# Nanobody mutations against a bacterial four-helix bundle protein

Target, a bacterial four-helix bundle protein: MVTRFEDLVCWQEATSLAVEIYAVSRNGNFRQDFGFRDQLRRSAVSIASNIAEGKERETVPEFIRYLYIAKGSAGELKTQIIIAQQIGYVEQDCAKNLRQRVEKVSAMLGALIKTLKRK

Starting nanobody, numbered sequentially along the chain: QVQLQESGGGLVQAGGSLRLSCAASGNIFSDDAMGWYRQAPGKERELVAGIYGGGITYYADSVKGRFTISRDNAKNTVYLQMNSLKPEDTAVYYCAVTQDGLLSLSGAYAYWGQGTQVTVSS

Structure prediction before any mutation:
């Protein structure tokens, strides 16, 4: 049985994270660094987008493939958050919170992949 | 076949605490996702808290900071510690297990328990 991808907890968490990335990158030093801001936002949106695309593909192997692509985008986003903190664009506490959220989404995807492979 | 038995519900005053337990038996694996859902009268069932096989947790915004989900894989039991309870938490609480790892808001394709009533009086 296929539930809608909007019903998935991992999609909800990835989407919420992307919204927070837009909020964090709207102001401050990001305003004049369009290239970095665009990369950050693209990576964040890609996590949720790949979950949704994989769910729409119907087969379990295809779903797993897109979940791995989503995990790759999480790795990109985590890297970009670390860089943003080190160049002073994001305060330490904010960066820590964002990093933890990315890590949590990535871990959810990993747990889901493991379960799907068992079947 | 998976069987789930909830316990620990009851009547409690606002501000109080309860701990729900859900014992799972049958064809259950330590990496199955488990969750607590609740349904208040006249409302749809909603996911309150979930836990993946690796221990990653999810909480609905309405319960963050007040509720804690945990699991004991040796006992195939999941717990929901509910602190700072409010009248709005009054509902039948259901334990659920998903064997496809798809923790979801609606609980589609979950195995369900019978439910345990939690009533929070003001």
């Amino acid at each position: 049985m296929v539930t809608r991808f909007e019903d998935l907890v991992c999609w909800q968490e990835a989407t919420s994270l992307a919204v927070e990335i837009y909020a964090v990158s709207r102001n401050g030093n990001f305003r004049q660094d369009f290239g970095f801001r665009d990369q950050l936002r693209r990576s964040a949106v890609s996590i949720a987008s790949n979950i949704a695309e994989g769910k729409e593909r119907e087969t379990v192997p295809e779903f797993i493939r897109y979940l791995y692509i989503a995990k790759g985008s999480a790795g990109e986003l985590k890297t970009q958050i670390i860089i943003a903190q080190q160049i002073g664009y994001v305060e330490q506490d904010c960066a820590k919170n964002l990093r933890q959220r990315v890590e949590k989404v990535s871990a959810m995807l990993g747990a889901l992949i493991k379960t799907l492979k068992r079947k | 076949q998976v069987q789930l038995q909830e316990s620990g519900g009851g009547l409690v005053q606002a501000g109080g605490s309860l701990r729900l337990s859900c014992a799972a038996s049958g064809n259950i694996f330590s990496d199955d996702a488990m969750g607590w859902y609740r349904q208040a009268p006249g409302k749809e069932r909603e996911l309150v808290a979930g836990i993946y096989g690796g221990g990653i947790t999810y909480y609905a915004d309405s319960v963050k900071g007040r509720f804690t989900i945990s699991r004991d894989n040796a006992k195939n039991t999941v717990y929901l510690q509910m602190n700072s309870l409010k009248p709005e938490d009054t509902a039948v609480y259901y334990c659920a297990v998903t064997q496809d790892g798809l923790l979801s808001l609606s609980g589609a394709y979950a195995y369900w328990g019978q439910g345990t009533q939690v009533t929070v009086s003001s």

All structures here are computed, and every verdict on binding is a prediction drawn from a modeled interface rather than a measurement.

## 1. Leu103Phe and Ser104Asp

Q: What happens when the binder's CDR3 loop takes Leu103Phe and Ser104Asp?

A: The result is a large predicted loss, so the starting design remains the current lead. Leu103 rests against target Val9 and pairs with its backbone, while Ser104 hydrogen-bonds to target Asp7. The mutant cannot be placed reliably. Aspartate may repel Asp7, and phenylalanine may crowd Val9, but the pair does not separate these possibilities.

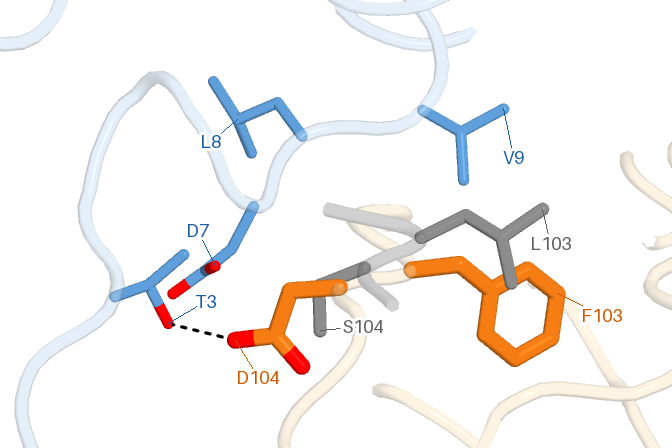
Leu103Phe and Ser104Asp near target Asp7 and Val9, with old side chains gray, new ones orange and target residues blue. Here and below, any dashes link polar atoms that lie close in one sampled model; the description keeps to bonds found in a majority of the models.

## 2. Ser104Thr

Q: How does Ser104Thr fare alone?

A: Predicted binding is essentially unchanged, and the mutation is not kept. Threonine still lies against target Asp7 but lacks serine's hydrogen bond, which suggests that this bond is dispensable.

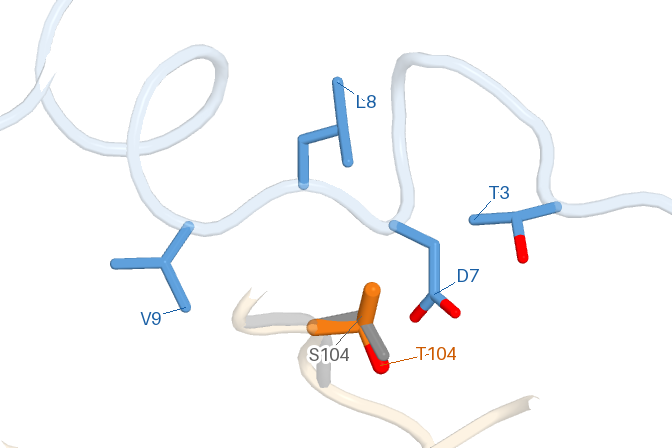
Ser104Thr beside target Thr3, Asp7, Leu8 and Val9.

## 3. Asp31Pro and Tyr52Arg

Q: What follows from Asp31Pro in CDR1 with Tyr52Arg in CDR2?

A: This mutant is a far poorer predicted binder and is dropped. In the current lead, Asp31 forms a salt bridge with target Arg118 and a backbone hydrogen bond to Thr115, while Tyr52 covers target Met108 and Ala111. No dependable binding arrangement emerges for the mutant. Proline removes the acid and arginine brings charge to a nonpolar patch, so either could be responsible.

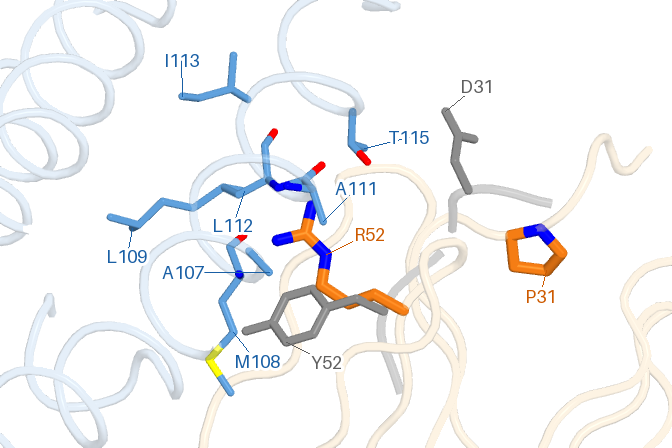
Asp31Pro and Tyr52Arg, overlaid on the earlier design's pose, near target Met108, Ala111 and Thr115.

## 4. Gly54Asn

Q: What does Gly54Asn do in CDR2?

A: It brings a predicted gain and becomes the current lead. Glycine makes no consistent contact, whereas asparagine hydrogen-bonds to the backbone of target Ala107. A short amide side chain apparently has the right reach for this helix.

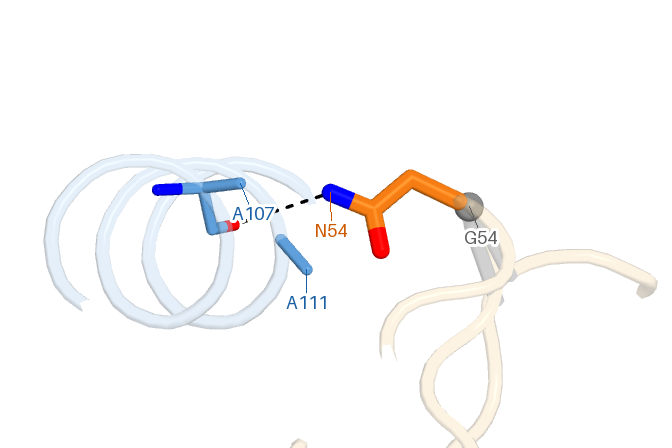
Gly54Asn beside target Ala107 and Ala111.

## 5. Asn54Ile and Ala108Ser

Q: What about Asn54Ile together with Ala108Ser in CDR3?

A: The predicted loss is large, and the current lead stands. Isoleucine gives up the hydrogen bond to target Ala107 and finds no lasting contact. Binder Ala108 only grazes target Met1 and Thr3, whereas serine settles against Met1, and binder Ser104 gains a hydrogen bond to Asp7. The missing Asn54 bond is a plausible cause, though the contacts do not fully explain so steep a fall.

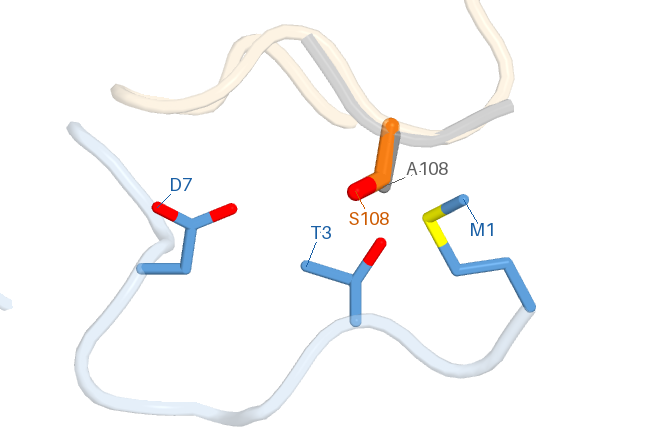
Ala108Ser near target Met1, Thr3 and Asp7.

## 6. Phe29Leu and Tyr52Lys

Q: How does the binder respond to Phe29Leu in CDR1 plus Tyr52Lys?

A: It becomes a much poorer predicted binder, so neither mutation is retained. Phe29 lies against target Arg118 in the current lead, and Tyr52 against Met108 and Ala111. With both rings gone, the modeled placement is uncertain. Lysine probably suits that nonpolar patch badly, although Leu29 may share the blame.

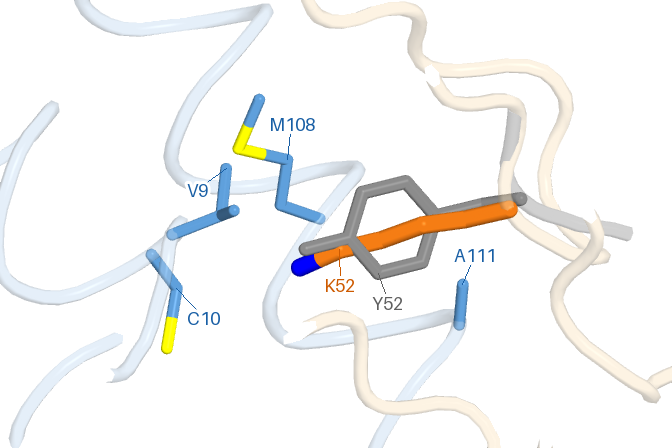
Tyr52Lys, overlaid on the earlier design's pose, near target Met108 and Ala111.

## 7. Phe29Ser and Ser104Pro

Q: Where do Phe29Ser and Ser104Pro take the design?

A: To a large predicted loss, leaving the current lead in place. Ser29 scarcely reaches target Arg118, and Pro104 only brushes target Asp7. Binder Leu103 loses its backbone pairing with Val9, Leu102 leaves Phe63, and Gln99 loses its hydrogen bond to Arg118. New contacts from binder Asp31 to Lys114 and from Leu105 to Val9 do not compensate. Proline may distort CDR3, but its effect is not isolated.

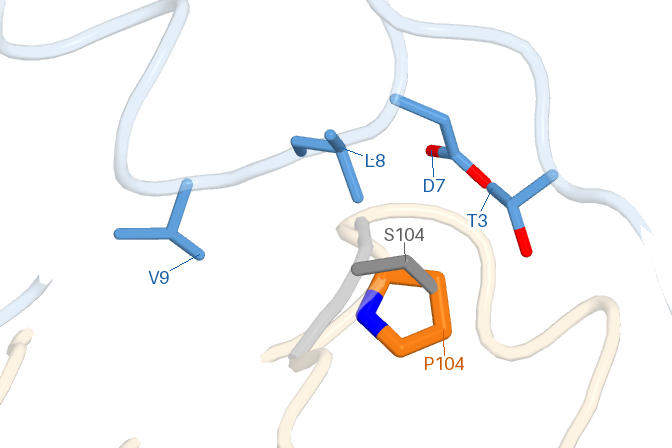
Ser104Pro beside target Asp7, Leu8 and Val9.

## 8. Leu103Ile and Ser104Thr

Q: What comes of pairing Leu103Ile with Ser104Thr?

A: The mutant is a better predicted binder and takes over as the current lead. Ile103 preserves leucine's packing and backbone pairing with target Val9, and Thr104 stays against Asp7. Elsewhere, binder Tyr58 picks up target Met108. Both new side chains are beta-branched and may favor an extended backbone, but the nearly identical local contacts leave the cause open.

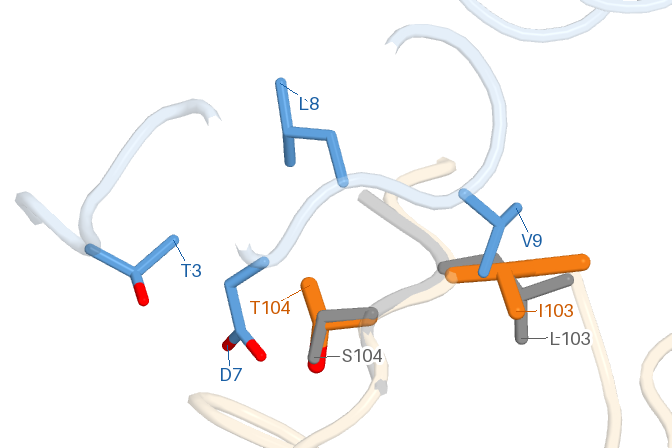
Leu103Ile and Ser104Thr along target Asp7, Leu8 and Val9.

## 9. Phe29Pro and Tyr52Glu

Q: What is the effect of Phe29Pro with Tyr52Glu?

A: A large predicted loss rules the pair out. Pro29 no longer holds target Arg118, and Glu52 hardly meets Met108 and Ala111. Binder Gln99, Leu102 and Tyr109 lose contacts with Arg118, Phe63 and Met1, respectively, although Asp100 gains a salt bridge to target Lys119. Both charges have now fared badly at binder position 52, though always alongside another mutation.

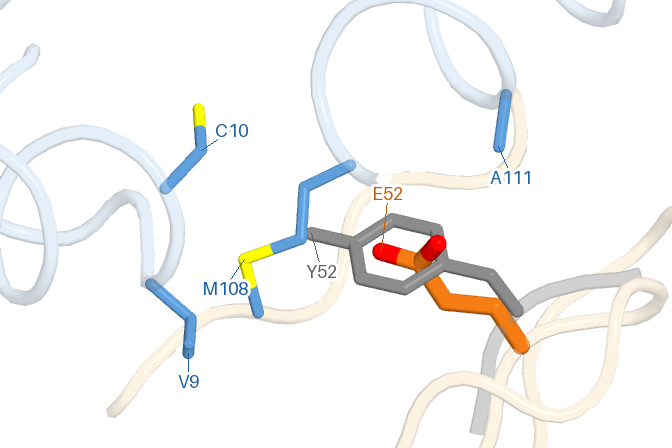
Tyr52Glu near target Met108 and Ala111.

## 10. Ile103Leu and Tyr109Asn

Q: What if CDR3 takes Ile103Leu and Tyr109Asn?

A: The prediction holds level, so the current lead stays. Leucine makes the same contacts with target Val9 as isoleucine. Tyr109 lies against target Met1 and Thr3 and hydrogen-bonds to the Val2 backbone, while asparagine simply hydrogen-bonds to Thr3. Binder Tyr58 loses Met108, and Gln99 switches its backbone hydrogen bond from Arg118 to Lys119. The mutations could each be neutral, or could cancel.

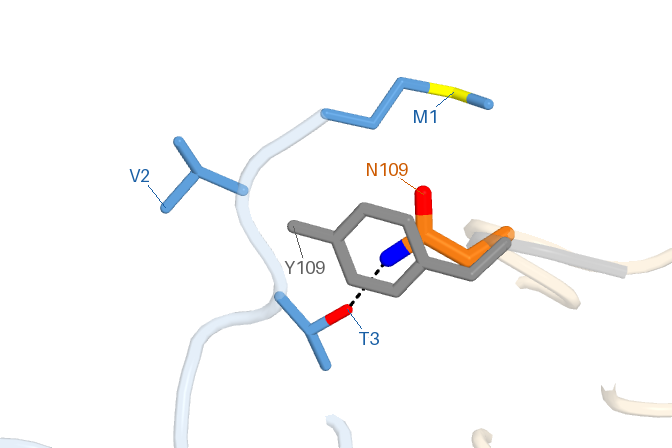
Tyr109Asn beside target Met1, Val2 and Thr3.

## 11. Asp100Ile and Tyr109Pro

Q: How do Asp100Ile and Tyr109Pro in CDR3 compare with the current lead?

A: They give a poorer predicted binder and are set aside. Asp100 only skims target Leu112, Thr115, Leu116 and Lys119, whereas Ile100 makes a backbone hydrogen bond to Thr115. Pro109 surrenders tyrosine's contacts and just grazes target Thr3, which gains a hydrogen bond from the backbone of binder Ala108. Proline's rigidity or the removal of an acid near Lys119 may outweigh the new bonds.

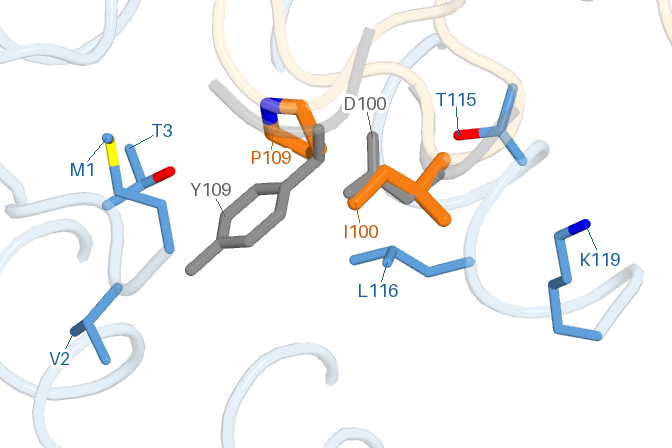
Asp100Ile and Tyr109Pro with target Met1, Thr3, Thr115 and Lys119.

## 12. Gln99Asn and Ala108Ser

Q: What do Gln99Asn and Ala108Ser do in CDR3?

A: They make no appreciable predicted difference and are not adopted. The backbone hydrogen bond from position 99 moves from target Arg118 to Lys119. Ser108, like alanine, only brushes target Thr3 and Asp7, and binder Tyr109 stops packing against Thr3. This tolerance of serine points toward Asn54Ile as the trouble in mutant 5.

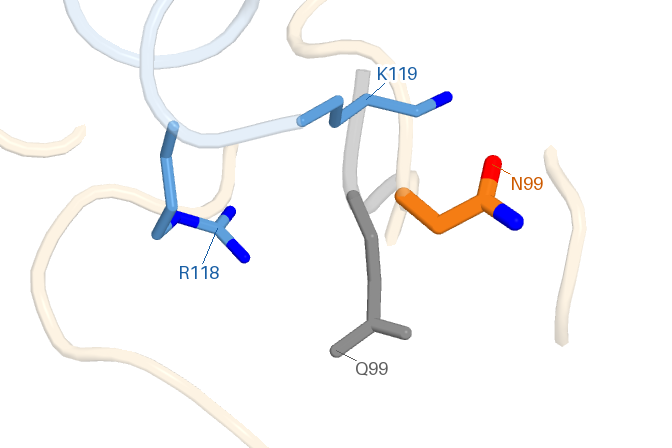
Gln99Asn beside target Arg118 and Lys119.

## 13. Tyr52Gln

Q: What does Tyr52Gln do by itself?

A: It causes a large predicted loss, so tyrosine stays. Glutamine still contacts target Met108 and Ala111 and even hydrogen-bonds to the Met108 backbone, while binder Tyr58 loses its contact with Met108. The patch seems to need a broad aromatic surface more than a polar bond, which also fits the mutants carrying arginine, lysine and glutamate here.

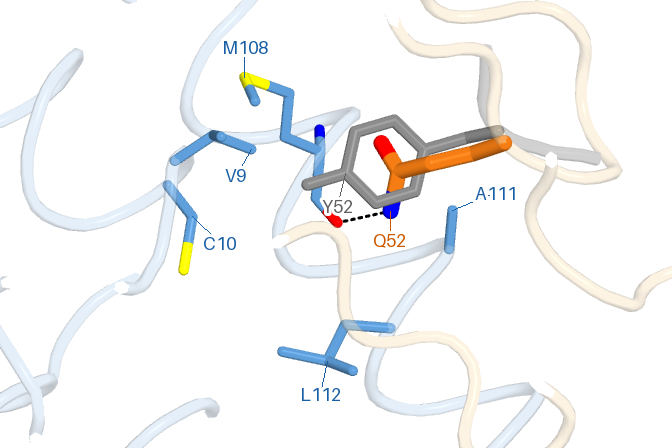
Tyr52Gln near target Met108, Ala111 and Leu112.

## 14. Phe29Tyr and Ala108Ser

Q: How do Phe29Tyr and Ala108Ser perform together?

A: Predicted binding is about the same, and the current lead is unchanged. Tyrosine lies against target Arg118 as phenylalanine does, consistent with either ring suiting an arginine. Binder position 108 remains at the fringe of target Thr3 and Asp7.

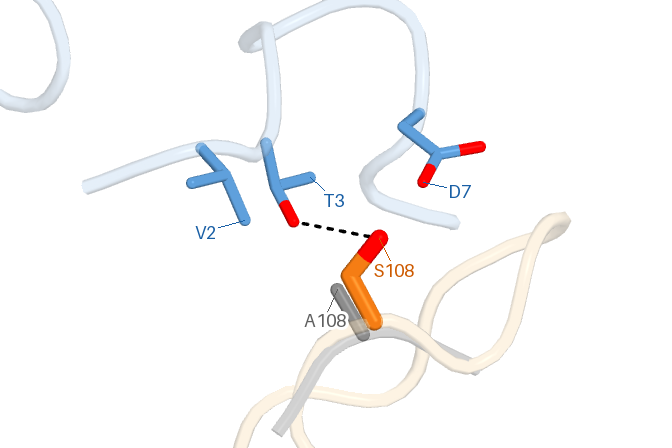
Ala108Ser near target Val2, Thr3 and Asp7.

## 15. Leu102Met and Tyr109Asn

Q: What results from Leu102Met in CDR3 with Tyr109Asn?

A: The pair yields a predicted gain and becomes the current lead. Leu102 sits against target Leu8, Phe63 and Leu112; methionine keeps Leu8 and Phe63 but trades Leu112 for Lys55. Asn109 again replaces tyrosine's contacts with a hydrogen bond to target Thr3. Flexible methionine may fit this largely hydrophobic site better, but neither mutation is tested alone.

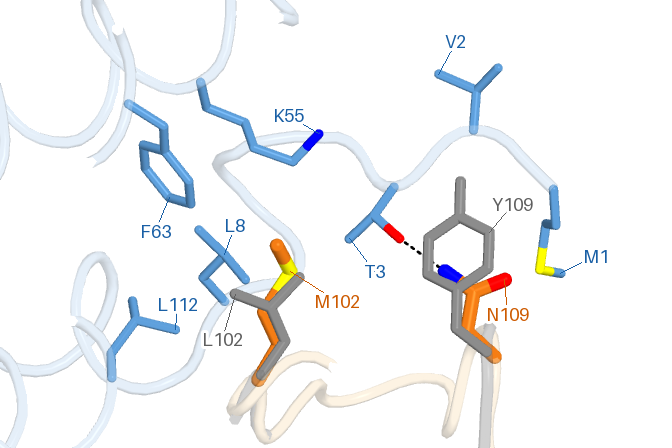
Leu102Met and Tyr109Asn with target Thr3, Leu8, Lys55, Phe63 and Leu112.

## What this target wants from a binder

The best design is mutant 15, a far better predicted binder than the start, with a confidently modeled interface. It carries Gly54Asn, Leu102Met, Leu103Ile, Ser104Thr and Tyr109Asn.

Final sequence: QVQLQESGGGLVQAGGSLRLSCAASGNIFSDDAMGWYRQAPGKERELVAGIYGNGITYYADSVKGRFTISRDNAKNTVYLQMNSLKPEDTAVYYCAVTQDGMITLSGANAYWGQGTQVTVSS

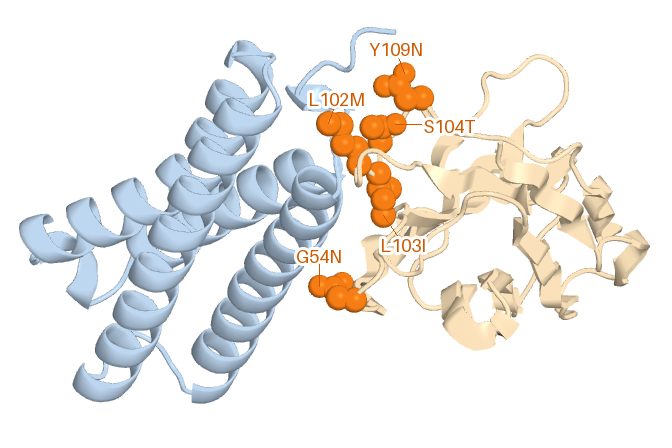
The whole final complex, with the target pale blue, the binder pale orange and side chains that differ from the start as orange spheres.

In CDR1, the predictions favor surrounding target Arg118 with an aromatic ring at position 29 and the acids Asp31 and Asp32. In CDR2, they favor Tyr52 over target Met108 and Ala111, and Asn54 bonding to the Ala107 backbone. Binder Ile56, Thr57 and Tyr58 support this face but are never varied.

In CDR3, they favor a flexible hydrophobic side chain at 102 against target Leu8 and Phe63, an aliphatic one at 103 against Val9, and threonine or serine at 104. The backbone of binder residues 103 and 105 pairs with target Val9 and Asp7, and Ser106 also bonds to Asp7. Binder positions 99 and 108 tolerate conservative swaps, and 109 accepts tyrosine or asparagine.

The clearest thing to avoid is replacing Tyr52 with a flexible polar or charged side chain. On evidence from paired mutations only, the predictions also disfavor nonaromatic residues at 29, isoleucine at 54, phenylalanine at 103 with aspartate at 104, and proline at 31, 104 or 109.